Fitting a nanobody to a helical patch on an Acaulospora protein

A surface that mixes oily side chains with amides and charges poses an awkward chemical problem. A binder can profit from covering the oily parts, but each polar group it buries loses its water and needs another partner. The protein 1609_t:CDS:1 from Acaulospora morrowiae offers such a site, built mostly from helices.

The target sequence, possibly one domain of the protein, is: MEPMNQQSHLWFLNNINLQNVFPPIINDAKVIFNRYKFDCKKKNMTARVICNINVKEEAIRLNVNDDNVIRKVREIVWRSSSPLDKQMCKEVSNAVISLIRDKFPGRE

The starting nanobody is: DVQLQASGGGSVQAGGSLRLSCVASQNVLNPELNGWYRQVPGSQRERVALIFRTVPEYAGSVEGRFTISRDNAKNSIYLQMNNLKPEDSAVYYCRARSRGDYWGQGTQVTVSS

Structure prediction before any mutation:
């Protein structure tokens, strides 16, 4: 039965599709800004945040709900990422930062 | 077309060590995921150790005792198993995932108390 096997970080690593993370499938700056604006203070929007968003989307797709498992897999995916992987996420994070700057030029 | 050949199993006393090897017939061990899995008759196959790209990860029950490694020049992955316990007894299978999903035939590990 599927739920009995989906609660470990090894299961998630075994089933994650990295083609949905590098390059990020959630990549539209307006969508990201509107969805995550509480968590996206201008100094906190980074390439790692974009990677983490897309790992969470994989968790949702795979019905992985354990926050500790998701946190561990986010760390592993980021730690194993190449400079090219990081740059793909950086381009998205820069677009979000630019959108924030344009909408709130005096705020930060 | 790609074949994985697992070896290195056997019988040991508790506290002993074994080293499992898995040799691929082609260069497929540079993929995203390589691993060792084990199965006791009547149970589901469980994940033991994985190399996720460059990062090794382990099931909690074996962490600190087992070490997974890869030698791309020899098209091989290994599992060094130390401080073996009777509950480690199982058939051990290697796996490589790339364009395809390839499994070894299994090698029996038996740990007696």

Residues are numbered sequentially along each chain, without an antibody numbering scheme. All structures and effects on binding here come from computer modelling, not from measurement. Each design mutates the reference, the best design so far, and is compared with it. Mutations always refer to the binder.

What do F52E and R95V do to the starting design? F52, in CDR2, rests on the target's L13, I16, L18, I76 and V77, while R95, in CDR3, hydrogen bonds to target N14. Predicted affinity is far lower, and no reliable pose emerges. Glutamate would put a charge in an oily hollow, and valine's side chain cannot hydrogen bond, so either could be responsible.

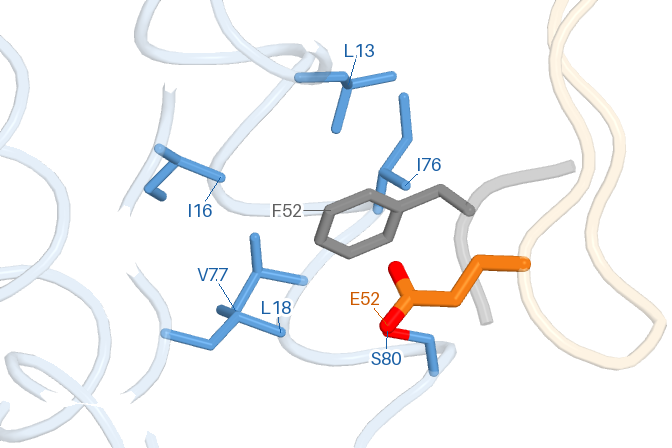
F52E, overlaid on the earlier pose, near target L13, I16, L18, I76 and V77, with the old side chain gray, the new one orange and target residues blue. Only one of the repeated predictions is pictured each time, with dashes for its possible hydrogen bonds; the text counts only contacts that most of the models share.

How about L33S with L50P? L33, in CDR1, lies against target N14, and L50, in CDR2, against target L10. Computed binding drops steeply, leaving the placement uncertain. Both mutations remove nonpolar surface, and proline may also distort the backbone.

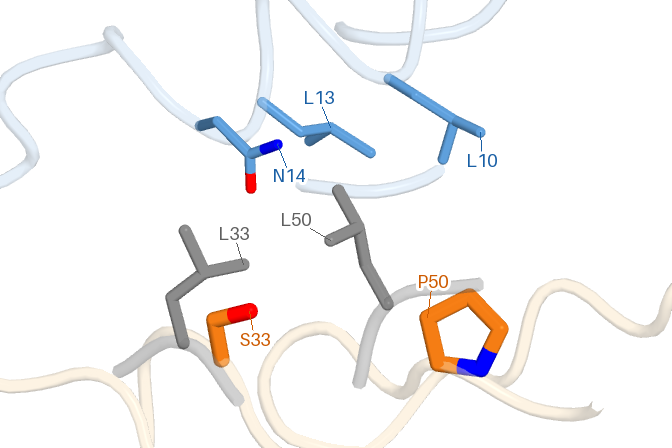
L33S and L50P beside target L10, L13 and N14.

What follows from two conservative swaps, F52Y and E57D? F52 fills the oily hollow. E57, also in CDR2, lies along target L13 and I76, hydrogen bonds to H9 and forms a salt bridge with R79. The design is a much poorer predicted binder, with no trustworthy pose. Tyrosine's hydroxyl may be costly to bury, and aspartate may fall short of glutamate's partners.

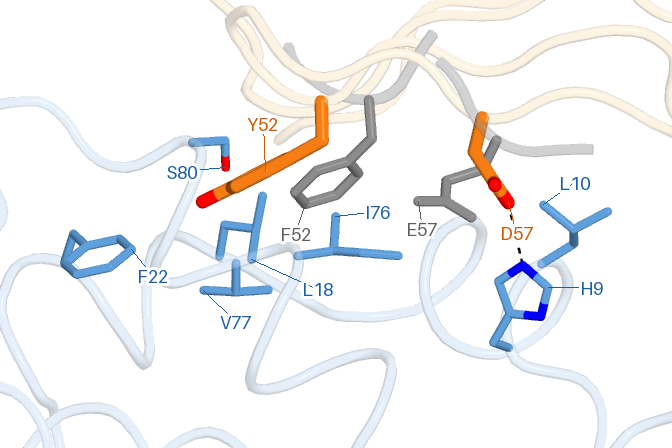
F52Y and E57D with target H9, L18, I76 and V77.

What if F52G comes with T54F and Y58F? Unlike the well-buried F52, T54 only grazes target S80, and Y58 brushes H9 and L10. Predicted affinity falls sharply and the binding position is unresolved. Glycine would leave the hollow empty, a plausible cause, though the other mutations may contribute.

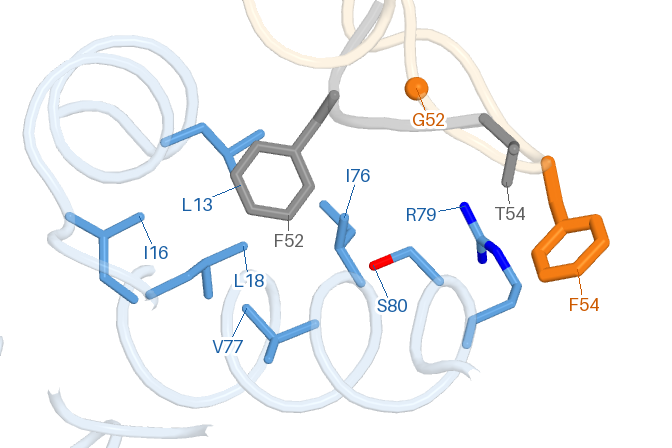
F52G and T54F, overlaid on the earlier pose, with target L18, I76, R79 and S80.

How does the binder respond to L50R, E57K and Y58L? L50 covers target L10, E57 pairs with H9 and R79, and Y58 makes only glancing contact. It is predicted to bind far worse, without a convincing pose. Lysine would face the positive R79, and arginine would bring charge beside a leucine, both likely liabilities.

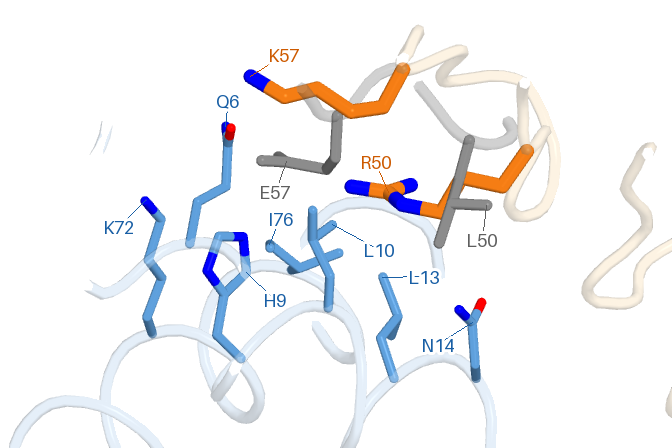
E57K and L50R near target H9, L10, L13 and K72.

What comes of A59H and R95K? A59 just reaches target L10 from CDR2, and R95 hydrogen bonds to N14. Computed binding goes up, and this design becomes the reference. K95 keeps the bond, while H59 still only skims L10. L50 gains target L13 and F52 gains S80, as E32 leaves L18 and L33 leaves N14. CDR2 may be seated more snugly, but neither mutation can be credited alone.

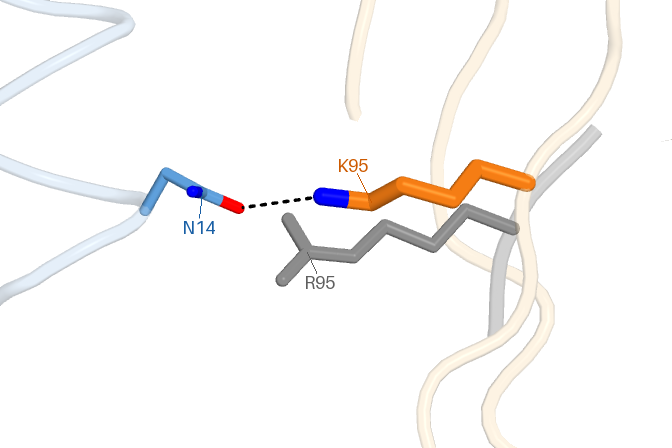
R95K next to target N14.

Now what about K95R with R97Y? K95 hydrogen bonds to target N14, and its CDR3 neighbour R97 bonds to that residue too, including its backbone. Predicted affinity is much lower. Y97 leans on target M4 and N14, and R95 merely brushes M4. E57 finds a salt bridge with target K72, but that probably cannot make up for CDR3's lost hydrogen bonds.

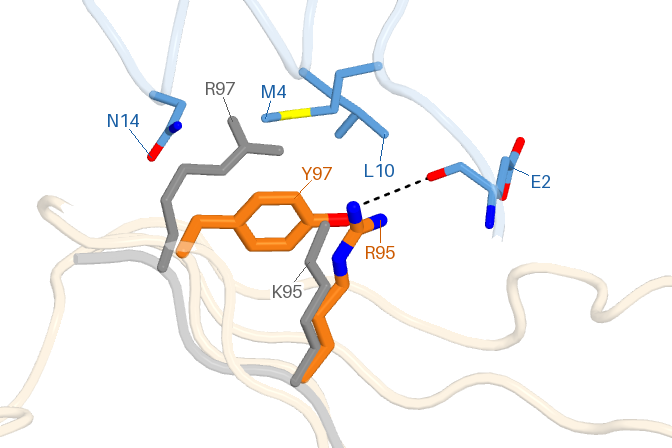
R97Y and K95R near target M4 and N14, with the old binder overlaid on the new pose.

Where do N34L and L50Y lead? N34, in CDR1, lightly touches target N14, and L50 now covers L10 and L13. The result is a far poorer predicted binder, in a shifted pose. L34 has no stable target contact. Y50 keeps both leucines and hydrogen bonds to target H9, while E57 loses H9 altogether. The larger ring may be displacing the glutamate.

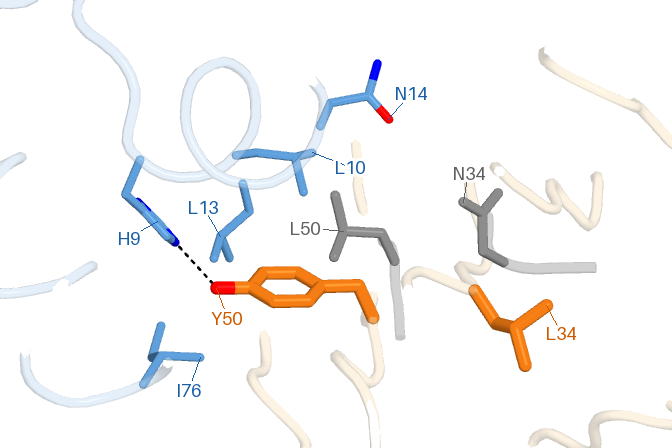
L50Y and N34L with target H9, L10, L13 and N14.

What is the effect of L50I and R97Q? L50 spans target L10 and L13, and R97 holds N14 and its backbone. Computed binding goes down a long way. I50 reaches only L10, and Q97 bonds to N14 but loses the backbone link. E57 also slips off target L13 and I76. Isoleucine's different branching or the loss of positive charge at 97 could be the cause.

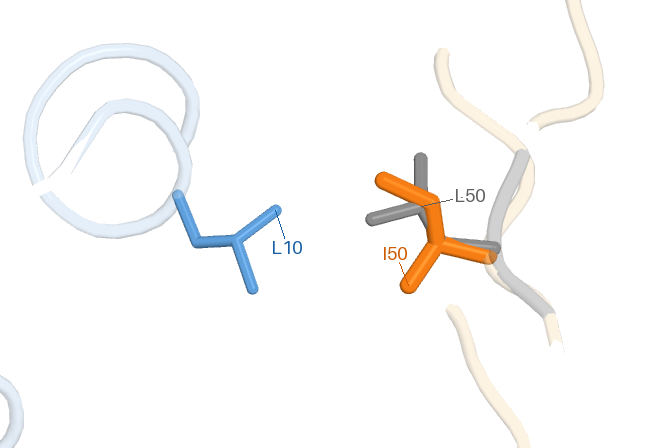
L50I beside target L10, with the old binder overlaid on the new pose.

How do F52H and V55T fare? F52 occupies the hollow, and V55 sits nearby against target I76 and S80. The design is predicted to bind much worse and has no dependable pose. Both swaps roughly preserve shape while adding polarity, which suggests that this patch needs oily chemistry as well as fit.

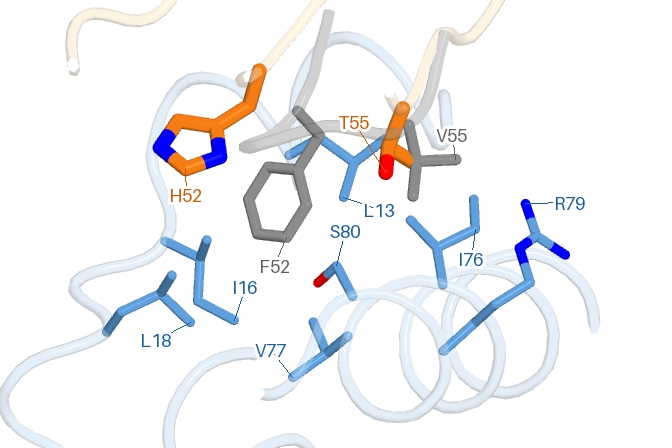
F52H and V55T, overlaid on the earlier pose, with target L18, I76, V77 and S80.

What happens with L50S and R97K? Again L50 starts on target L10 and L13, and R97 is bonded to N14. Predicted affinity is about the same, so the reference stays. The pose shifts: S50 hardly meets L10, and K97 rests on N14, with neither CDR3 lysine hydrogen bonding to it. L33 gains target L13 and N14, and V55 gains R79, which may compensate. Evidently the model can tolerate losing L50 in some settings.

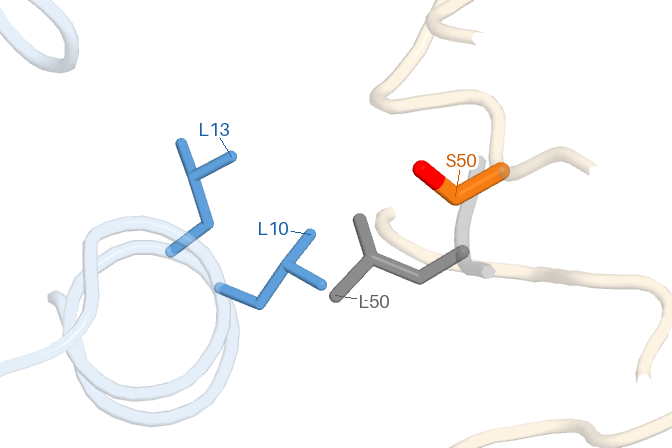
L50S near target L10 and L13.

What about combining E32D, N34L and K95R? E32, in CDR1, has no steady contact in this reference, N34 grazes target N14, and K95 hydrogen bonds to it. Computed binding rises, and all three carry into a new reference. D32 brushes target L18, L34 makes no lasting contact, and R95 keeps the bond. L33 returns to N14, while L50 gives up L13 and F52 gives up S80. These contacts do not clearly explain the gain. N34L and K95R each appeared in a much weaker predicted binder earlier, so their partners seem to matter.

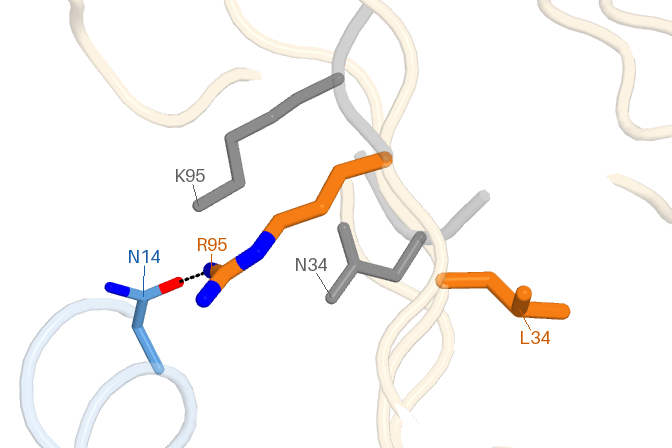
K95R and N34L around target N14.

How do L33Y and L50A play out? L33 lies on target N14, and L50 on L10. Predicted affinity is far lower, with no clear pose. Since serine at 50 was tolerated, a small side chain there is an incomplete explanation. Tyrosine may crowd N14, or leave position 33 unable to compensate as its leucine seemed to before.

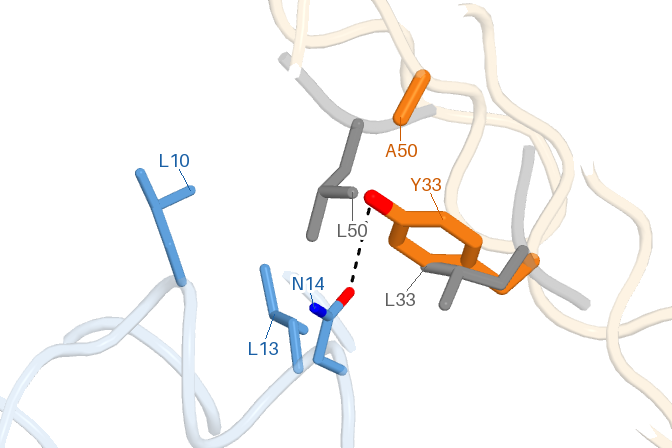
L33Y and L50A with target L10, L13 and N14.

What do P31M and F52L bring? P31, in CDR1, has no regular target contact, while F52 touches L13, I16, L18, I76 and V77. This design is predicted to bind better and takes over as the reference. L52 keeps L18, I76 and V77, and L50 picks up L13. M31 stays off the target, but D32 now packs against L18 and hydrogen bonds to Q19. Leucine is hydrophobic, unlike the other replacements at 52, and removing proline may let CDR1 settle. Either could account for the gain.

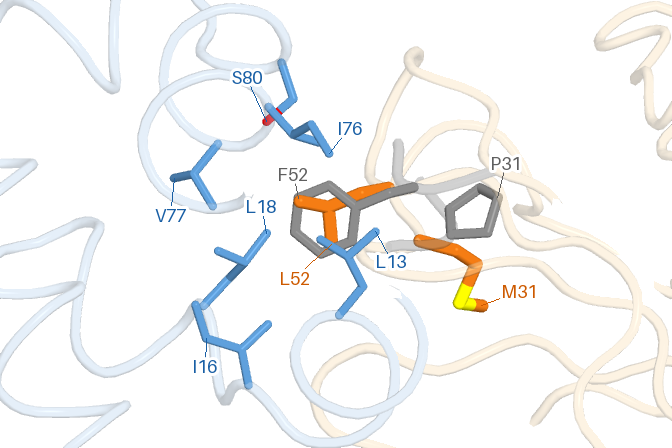
F52L and P31M with target L13, L18, I76 and V77.

What results from E57D and R97H? E57 hydrogen bonds to target H9 and lies along L13 and I76, and R97 now bonds to the backbone of N14 and I16. Computed binding falls heavily, and the model cannot place the binder reliably. Both replacements are shorter, and histidine is mostly uncharged, so they may miss those partners.

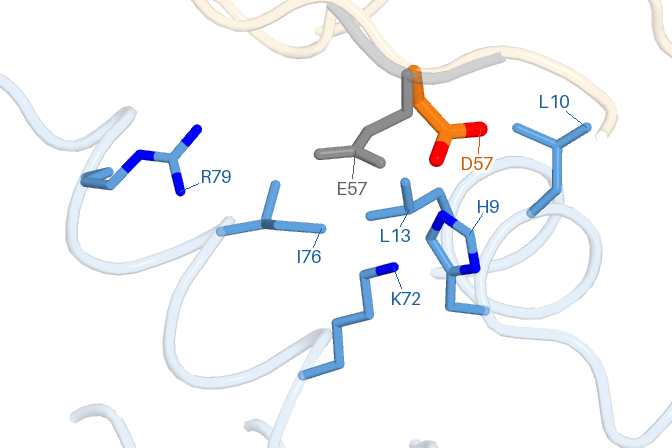
E57D, overlaid on the earlier pose, near target H9, L13, I76 and R79.

And how do D32Y and T54L turn out? D32 contacts target L18 and Q19, while T54 skims R79 and S80. The design is a much poorer predicted binder, lacking a credible pose. Tyrosine may break the bond to Q19, and leucine, like phenylalanine earlier, may be too bulky at 54.

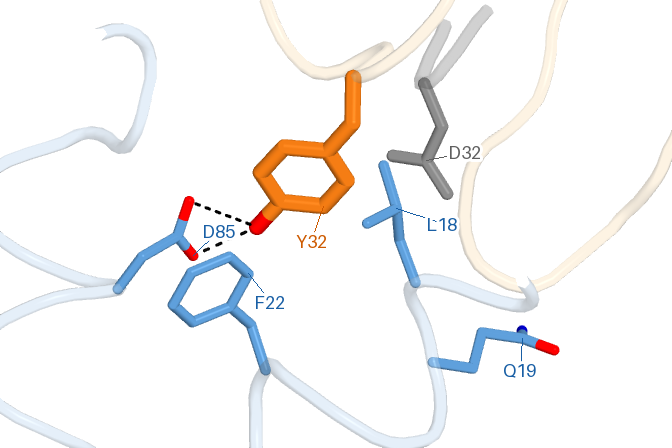
D32Y with target L18, Q19, F22 and D85.

The best design overall carries P31M, E32D, N34L, F52L and A59H, with position 95 back at arginine. Its predicted affinity is far higher than that of the start, and its interface is modelled with confidence.

Its sequence is: DVQLQASGGGSVQAGGSLRLSCVASQNVLNMDLLGWYRQVPGSQRERVALILRTVPEYHGSVEGRFTISRDNAKNSIYLQMNNLKPEDSAVYYCRARSRGDYWGQGTQVTVSS

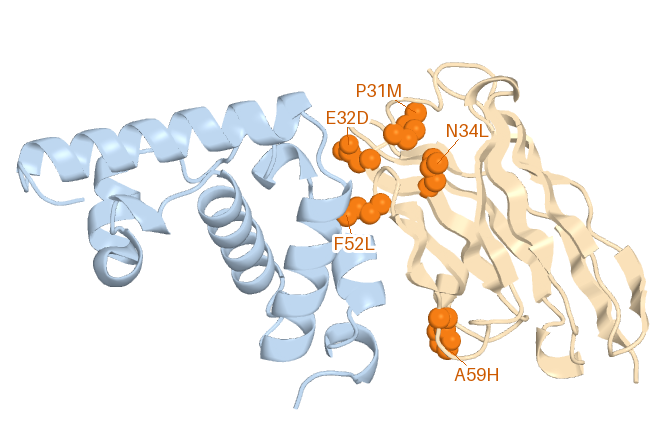
The final complex, with the target pale blue, the binder pale orange and side chains that differ from the start as orange spheres.

The predictions favor an oily centre with polar anchors around it, though the mutations came in groups and individual roles are inferred. The target's L18, I76 and V77 want a hydrophobic side chain at binder position 52, leucine in the best design, with V55 alongside. Leucine at 50 suits target L10 and L13. Target N14 is covered by binder L33 and takes hydrogen bonds from framework Y37 and from long, positive side chains in CDR3: arginine or lysine at 95, and preferably arginine at 97.

At the rim, the modelled interface favors binder E57 reaching target H9, and D32 reaching Q19. Binder R53, paired with target D85, and framework R47, lying on L10 and W11, also contribute contacts but were never varied. The predictions argue against polarity or an empty space at 52, shortening or reversing the acid at 57, and bulky replacements at 33, 50 and 54.